# Fitting an antibody around a tyrosine on RNA polymerase

A tyrosine sits on a helix in the C-terminal domain of the bacterial RNA polymerase alpha chain, with a histidine and several glutamates nearby. That patch was the target for a series of antibody Fv variants. All structures and binding effects here came from computation, not measurement.

Target: MKQSELRDILKLPIANSPLSHELKMVTETLGFHTFSDLLQNRTAYLLNLPGFNQHLIYEYVEFLETNQMGHLIDP

Starting design: VH: QVQLVQSGAEVKKPGASVKVSCKASGYIFTLVAMHWVRQAPGQGLEWMGYIIFYDGSTKYNEKFKGKATMTSDTSASTAYMELSSLRSDDTAVYYCARPKKYDVGLEYWGQGTTVTVSS VL: DIVMTQSPSTLSASVGDRVTITCKASQSVSKYLAWYQQKPGKAPKLLISDASKLQSGVPSRFSGSGSGTEFTLTISSLQPDDFATYFCQQDWSNPWTFGQGTKLEIK

Predicted structure:
């Protein structure tokens, strides 16, 4: 994936992504608006936030890994 | 491809402890949770908790806090569960299990380790 | 703890029958409900995740439906290999909990 495409995904609003309604609702409630906002946090921290669960963490991780951004998770 | 191989059956007296091992082969992804599930003779399944294999963080069913201690050795691809202060009602088959990548459902199961606690 | 209640506890059926097993949660678990099959002396086998997602290698005669508090597992035409005990499990809220099981026996 080109570097410019990776930066585009980082700026993508979570609300405009193809992710589940539940993940969009949880992230909006917690004040995470872009994927860059989520990536500032370790997955273990996110898992412990209200409304997050293992299903949503795996959905988030899978989305990033399938978009060649897996290396940004828990650096 | 993925296989979970558990340590062999144990017979223990009340008050003893036991450490069950679960060696994973095949692909192991960074965020994989290894779960432990018990089944007393003739009974249903009971979730005990999980350990995140590579960072060692754990979640326990509150019922088993103080009874079970889960650990992992990533260099040996092995998860452990230690049961302390054994009682006769700890007699059960203990399974390790884990999901496929990105899933929560427990796709892969060990063969089970029978722990028998009797005087 | 979310209590998962299966019905019936035991079901007698013949090869070729359509079989339905139900699972009721004491509070909503959204779609986060799995079904497992277990034969004597063996580890459980995952059949269905997320209420209705059939797992790879599981015959298409198995299906799952439901959300919230009520879920069903259906076997459209029972085969000899299907006589086993079936468990539902919620994986939405800690502690994750199983139903008490449904034993499916040959009539």
């Amino acid at each position: 994936m080109k570097q410019s495409e990776l930066r585009d995904i980082l700026k993508l609003p979570i609300a405009n992504s193809p992710l589940s309604h539940e993940l969009k609702m949880v992230t909006e409630t917690l004040g995470f608006h872009t994927f860059s906002d989520l990536l500032q946090n370790r997955t273990a921290y996110l898992l412990n936030l209200p409304g997050f669960n293992q299903h949503l963490i795996y959905e988030y991780v899978e989305f990033l890994e399938t978009n060649q951004m897996g290396h940004l998770i828990d650096p | 491809q993925v296989q979970l191989v558990q340590s062999g059956a144990e017979v223990k007296k009340p008050g003893a402890s036991v450490k069950v091992s679960c060696k994973a082969s095949g692909y192991i992804f960074t965020l994989v949770a290894m779960h432990w599930v018990r089944q007393a003779p003739g009974q249903g399944l009971e979730w005990m908790g999980y350990i995140i294999f590579y960072d060692g963080s754990t979640k326990y069913n509150e019922k088993f806090k103080g009874k079970a201690t889960m650990t992992s050795d990533t260099s040996a691809s092995t998860a452990y569960m230690e049961l302390s202060s054994l009682r006769s009602d700890d007699t059960a088959v203990y399974y390790c299990a884990r999901p496929k990548k990105y899933d929560v459902g427990l796709e892969y199961w060990g063969q089970g380790t029978t722990v028998t606690v009797s005087s | 703890d979310i209590v998962m209640t299966q019905s019936p506890s035991t079901l007698s059926a013949s090869v070729g029958d359509r079989v339905t097993i139900t699972c009721k949660a004491s509070q909503s678990v959204s779609k986060y409900l799995a079904w497992y099959q277990q034969k004597p002396g063996k580890a459980p086998k995952l059949l269905i995740s997320d209420a209705s997602k059939l797992q790879s290698g599981v015959p298409s005669r198995f299906s799952g439906s439901g959300s919230g508090t009520e879920f069903t597992l259906t076997i459209s035409s029972l085969q000899p290999d299907d006589f086993a005990t079936y468990f539902c499990q919620q994986d939405w809220s800690n502690p994750w909990t199983f139903g008490q099981g449904t034993k499916l026996e040959i009539k």

Numbering runs sequentially along each chain. Initially, the target's tyrosine, Y58, met heavy-chain F29, L31 and V104. Target H55 met light-chain Y32 and D91, while target E65 paired with heavy-chain K101 and Y102. Each trial made replacements in the best design so far, the incumbent, and only improvements were carried forward.

## Trial 1: light-chain D50L/D91Y

The predicted binding outlook for D50L/D91Y was strongly negative. Light-chain D91 had hydrogen-bonded to target H55 through both side chain and backbone, while light-chain D50 only grazed it. The variant could not be placed reliably on the target. A small carboxylate suits a histidine partner, and a bulky tyrosine may have spoiled that fit.

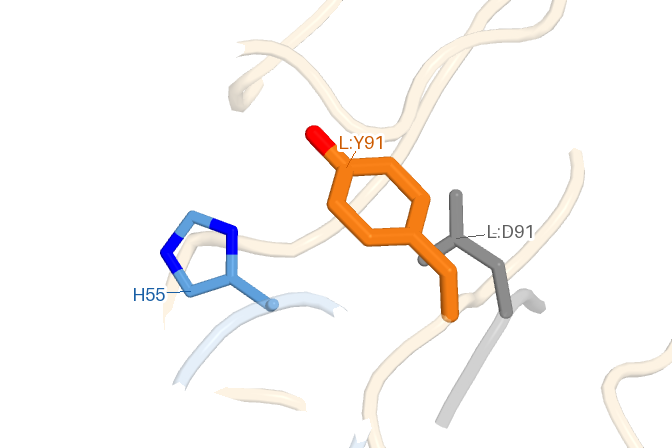
Light-chain D91Y beside target H55, with the old side chain gray, the new one orange and the target blue. The close-ups each come from a single predicted structure, whose polar contacts are dashed; only those that persist from model to model count as bonds in the text.

## Trial 2: heavy-chain L31K/Y102R, light-chain S30H

For modelled binding, this trio was highly detrimental. Heavy-chain L31 had rested against target V61, and heavy-chain Y102 against V61, E62 and E65. Light-chain S30 had brushed target E22. No dependable pose emerged. Positive charges look attractive near glutamates, but perhaps could not replace the packing of a leucine and an aromatic ring.

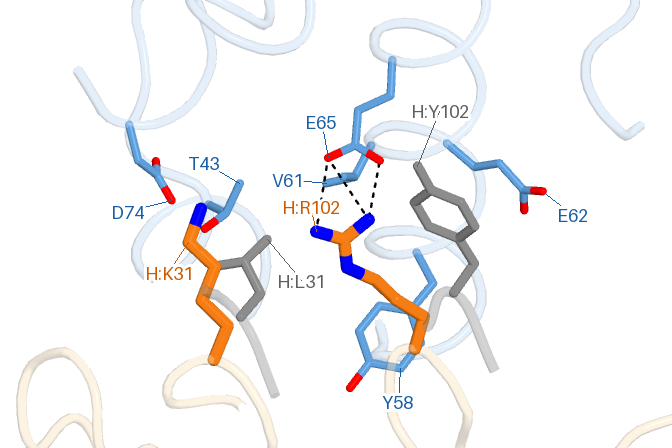
Heavy-chain Y102R and L31K with target Y58, V61, E62 and E65.

## Trial 3: heavy-chain L31W/Y102K, light-chain D91A

Predicted binding after these replacements fell sharply, and the pose became uncertain. Tryptophan added bulk beside target V61, lysine replaced the ring against target E62 and E65, and alanine removed the carboxylate facing target H55. Any of these could have contributed.

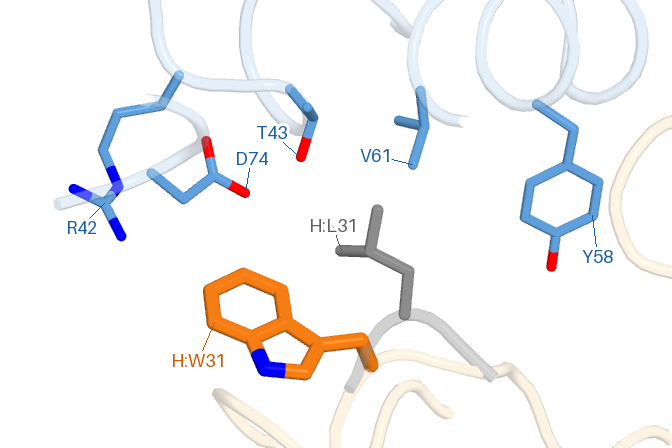
Heavy-chain L31W, overlaid on the earlier pose, near target T43, Y58 and V61.

## Trial 4: heavy-chain V32W, light-chain Y32H

With this pair included, the binder was expected to trail the incumbent badly. Heavy-chain V32 had only skimmed target Y58, whereas light-chain Y32 had lain against target E22 and H55, hydrogen-bonding to the glutamate. The new contacts were unresolved, but histidine may have been too short or tryptophan too large.

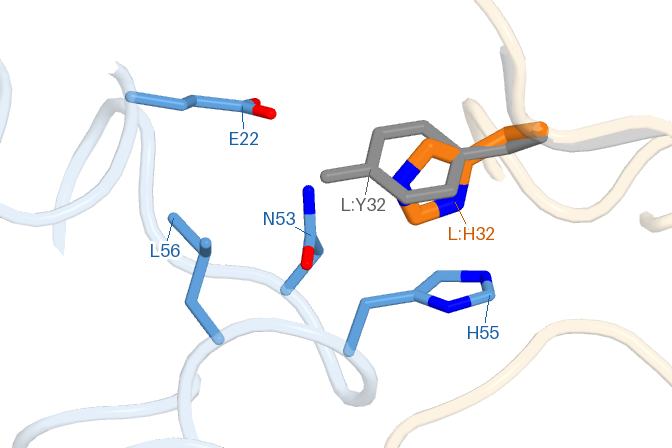
Light-chain Y32H, overlaid on the earlier pose, near target E22 and H55.

## Trial 5: heavy-chain L31N/P99G, light-chain D91P

With these replacements, computed binding weakened greatly, leaving no trustworthy pose. Asparagine put a polar group where leucine had met target V61, and glycine replaced a proline lightly touching target Y58. The new light-chain proline lacked aspartate's side-chain bond to target H55 and may also have distorted its loop.

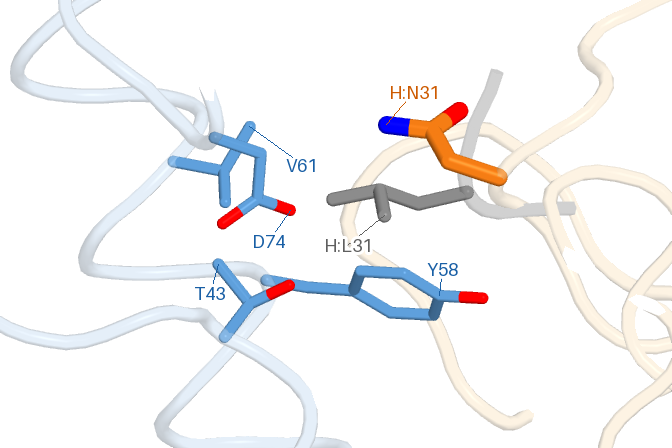
Heavy-chain L31N, overlaid on the earlier pose, near target Y58 and V61.

## Trial 6: heavy-chain T30R/A33L

The predicted outlook for T30R/A33L was strongly positive, and this variant became the incumbent. Heavy-chain T30 had made no lasting contact, but the longer arginine hydrogen-bonded to the target backbone at G70 and I73. Where alanine had grazed target Y58, leucine packed against target Q54 and made a backbone hydrogen bond to Y58.

Heavy-chain I52 also met target A44, while heavy-chain K59 lost its bond to target N48. Longer reach and fuller packing plausibly helped, though neither replacement was tested alone.

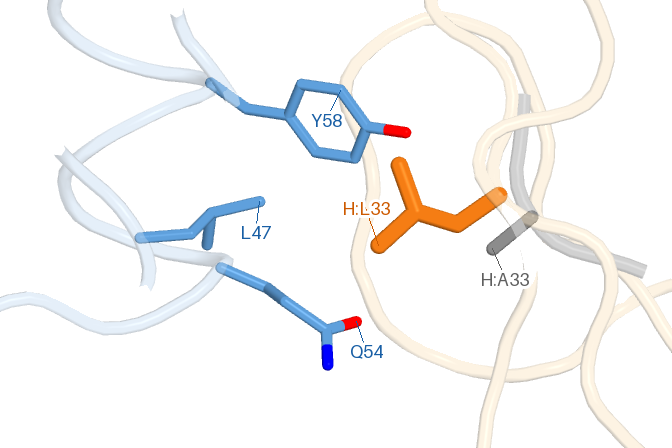
Heavy-chain A33L with target L47, Q54 and Y58.

## Trial 7: heavy-chain L33I/Y102L, light-chain D91L

For predicted binding, this combination was severely detrimental, and no clear pose formed. The new leucines could not supply the side-chain hydrogen bonds that tyrosine had made to target E65 and aspartate to target H55. Isoleucine, branching closer to the backbone, may also have fitted differently against target Q54.

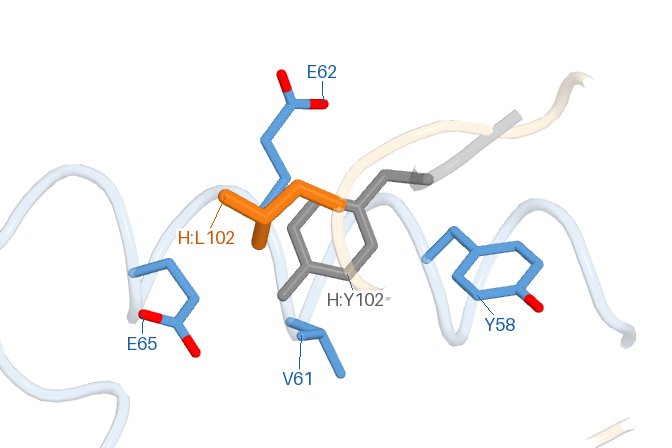
Heavy-chain Y102L with target Y58, V61, E62 and E65.

## Trial 8: heavy-chain L33G/S57G

Modelled binding after L33G/S57G was much reduced. Neither glycine held a contact, whereas leucine had engaged target Q54 and Y58 and serine had brushed target A44. Heavy-chain F29 and I52 also lost their packing against target Y58 and A44, respectively. Removing side chains probably left a gap and loosened the loops.

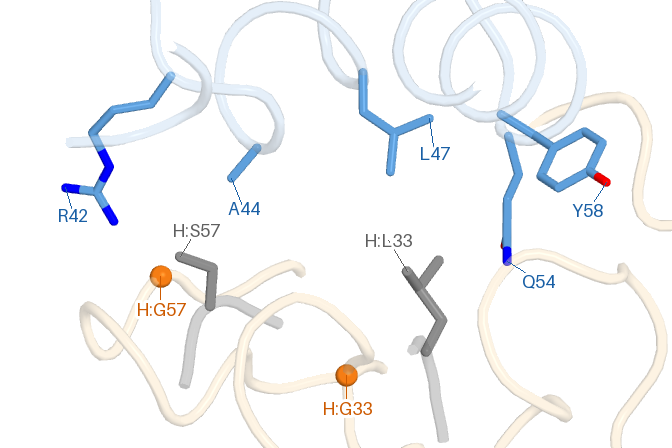
Heavy-chain L33G/S57G with target A44, L47, Q54 and Y58.

## Trial 9: heavy-chain R30G/L33Y

Carrying R30G/L33Y, the binder was predicted to fall far below the incumbent. The tyrosine packed broadly across target L47, Q54 and Y58, but glycine gave up arginine's bonds to target G70 and I73. Heavy-chain F29 left target Y58, and heavy-chain L31 shifted from target V61 to T43. The lost arginine, a loop displaced by tyrosine, or both could explain the drop.

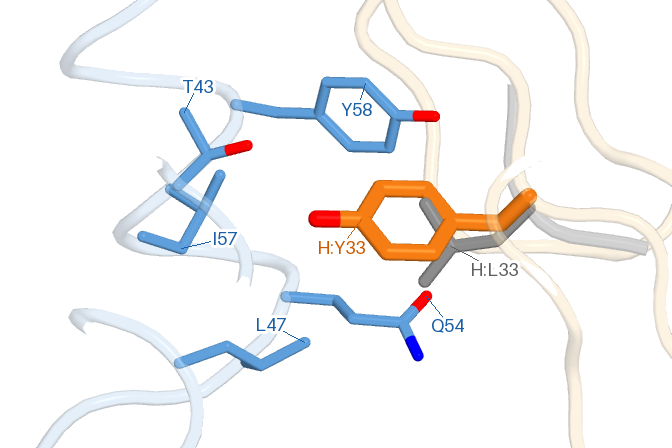
Heavy-chain L33Y with target T43, L47, Q54 and Y58.

## Trial 10: heavy-chain L33F/Y50H/E107A

With L33F/Y50H/E107A, predicted binding improved, and all three were kept. Phenylalanine spread across target L47, Q54 and Y58. Heavy-chain Y50 had covered target L47 and Q54, but the smaller histidine merely grazed L47, so one ring may have taken over from another. Heavy-chain position 107 had no persistent contact before or after. Each replacement's share remained unknown.

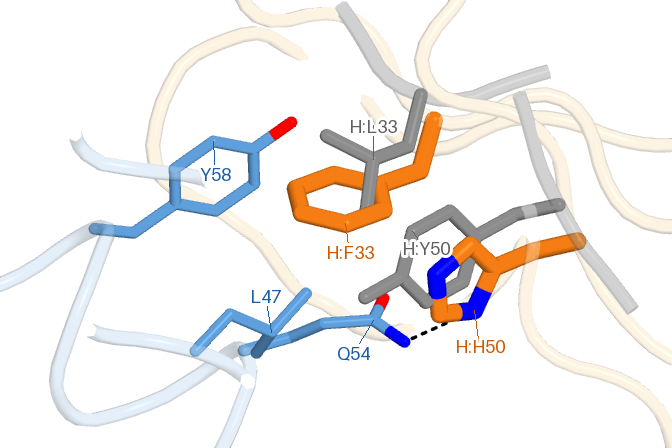
Heavy-chain L33F/Y50H with target L47, Q54 and Y58.

## Trial 11: heavy-chain V32A/Y102F, light-chain Y32R

The computed outlook for this set was strongly negative. Phenylalanine still lay against target E62 and E65, and added V61, but lacked the hydroxyl to bond with E65. Alanine skimmed target Y58 as valine had. Arginine kept tyrosine's packing against target H55, yet light-chain D91 lost its hydrogen bonds there. Packing apparently could not compensate for the missing polar contacts.

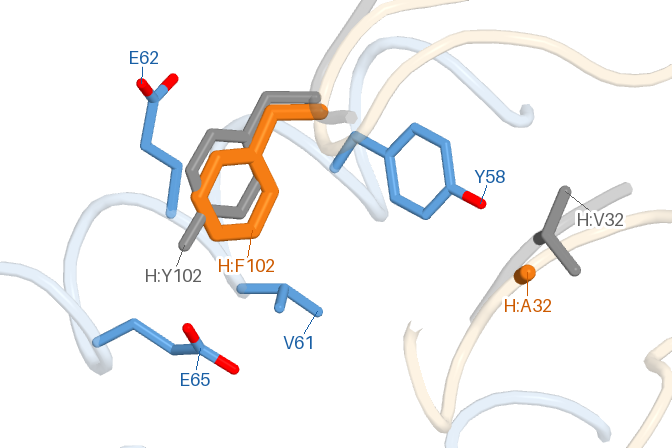
Heavy-chain Y102F and V32A with target Y58, V61, E62 and E65.

## Trial 12: heavy-chain Y102Q/V104L

For modelled binding, Y102Q/V104L was very harmful, and the variant had no reliable placement. Glutamine can hydrogen-bond but lacks the flat ring that had covered target E62 and E65. Leucine may have crowded the spot where valine met target Q54 and H55.

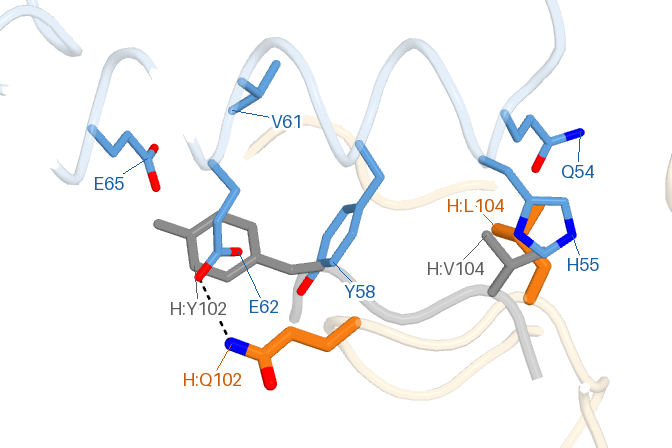
Heavy-chain Y102Q/V104L with target Q54, H55, E62 and E65.

## Trial 13: heavy-chain H35Y/Y102Q, light-chain S30T

Predicted binding after these replacements dropped steeply. Each lost a hydrogen bond: heavy-chain H35's to target Q54, heavy-chain Y102's to target E65, and light-chain S30's to target E22. The new tyrosine only brushed target Q54 and Y58, glutamine retained just E62, and threonine held no contact. Heavy-chain K101's salt bridge to target E65 also disappeared, suggesting wider loosening.

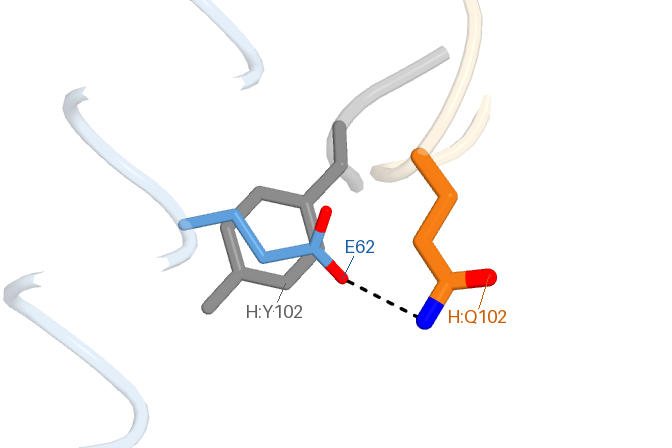
Heavy-chain Y102Q beside target E62, with the old binder overlaid on the new pose.

## Trial 14: heavy-chain I52L/V104Y

With I52L/V104Y included, the binder was expected to underperform the incumbent by a wide margin. Isoleucine had rested against target A44, and valine against target Q54 and H55. No convincing pose remained. As in trial 12, a larger residue at heavy-chain 104 may have lacked room.

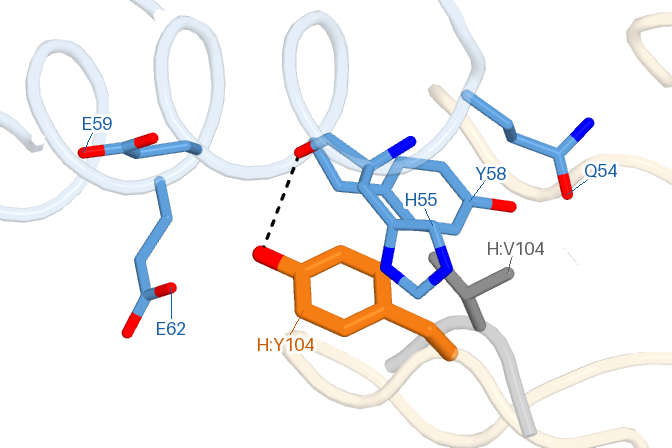
Heavy-chain V104Y with target Q54, H55 and Y58.

## Trial 15: heavy-chain P99G

With P99G alone, computed binding improved, giving a new incumbent. Proline had packed against target Y58, whereas glycine made no stable contact. Light-chain W92 gained packing against target H55, and heavy-chain I52 left target A44. These contacts do not clearly explain the gain, though flexibility may have let the loop settle. The same replacement had appeared in trial 5, where its companions or the earlier background may have masked a benefit.

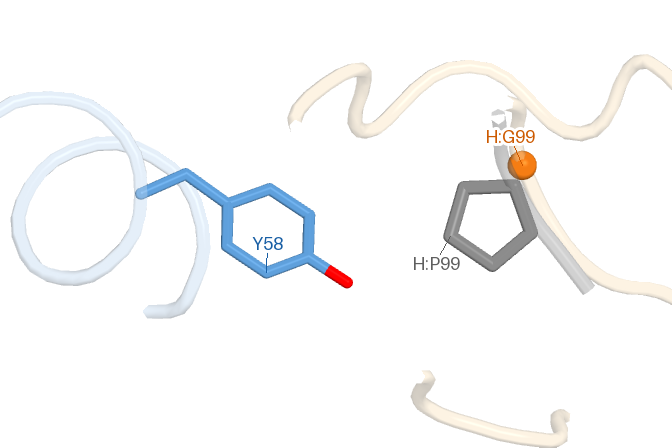
Heavy-chain P99G beside target Y58.

## Trial 16: heavy-chain F33L, light-chain P95Q

The predicted outlook for this pair was roughly neutral, so the incumbent stayed. Leucine gave up target L47 but kept Q54 and Y58, adding a backbone hydrogen bond to the latter. Light-chain position 95 made no steady contact either way. Elsewhere, gains such as a salt bridge from heavy-chain D55 to target R42 may have offset losses such as light-chain W92's packing against target H55 and L56.

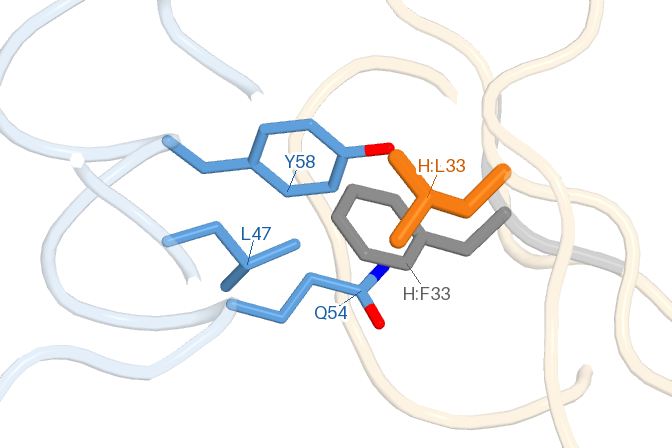
Heavy-chain F33L with target L47, Q54 and Y58.

## What this target wants from a binder

The best design came from trial 15 and was predicted to bind far better than the start. It carried heavy-chain T30R/A33F/Y50H/P99G/E107A and an unchanged light chain.

Final design: VH: QVQLVQSGAEVKKPGASVKVSCKASGYIFRLVFMHWVRQAPGQGLEWMGHIIFYDGSTKYNEKFKGKATMTSDTSASTAYMELSSLRSDDTAVYYCARGKKYDVGLAYWGQGTTVTVSS VL: DIVMTQSPSTLSASVGDRVTITCKASQSVSKYLAWYQQKPGKAPKLLISDASKLQSGVPSRFSGSGSGTEFTLTISSLQPDDFATYFCQQDWSNPWTFGQGTKLEIK

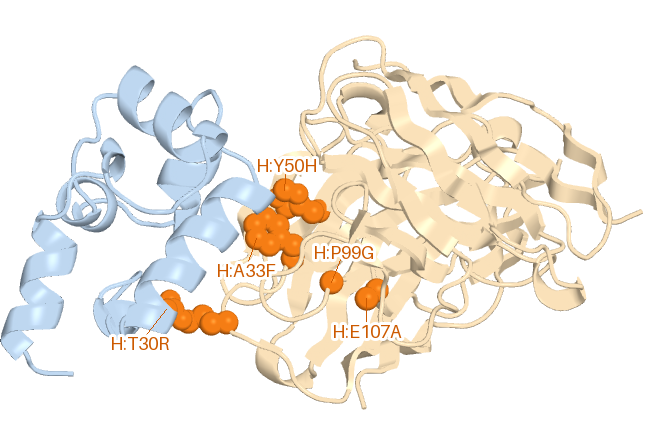
The final complex, with the target pale blue, the binder pale orange and side chains that differ from the start as orange spheres.

The predictions favored hydrophobic packing around target Y58, supplied by heavy-chain F29, L31, a compact V104, and phenylalanine or leucine at 33. They also favored heavy-chain R30, which in the final model reached the backbone of target I73 and formed a salt bridge with target D74. Glycine at heavy-chain 99 was the only benefit shown in isolation.

Around that core, the preferred designs kept specific polar partners: heavy-chain Y102, with both ring and hydroxyl, for target E65; heavy-chain H35 for target Q54; light-chain S30 for target E22; and light-chain D91, supported by the rings of Y32 and W92, for target H55.

The predictions argued against replacing heavy-chain L31 or Y102, enlarging heavy-chain V104, cutting heavy-chain 30 or 33 to glycine, and replacing light-chain Y32 or D91. Those warnings all came from combined replacements, so they are firmest for the repeatedly varied heavy-chain Y102 and light-chain D91.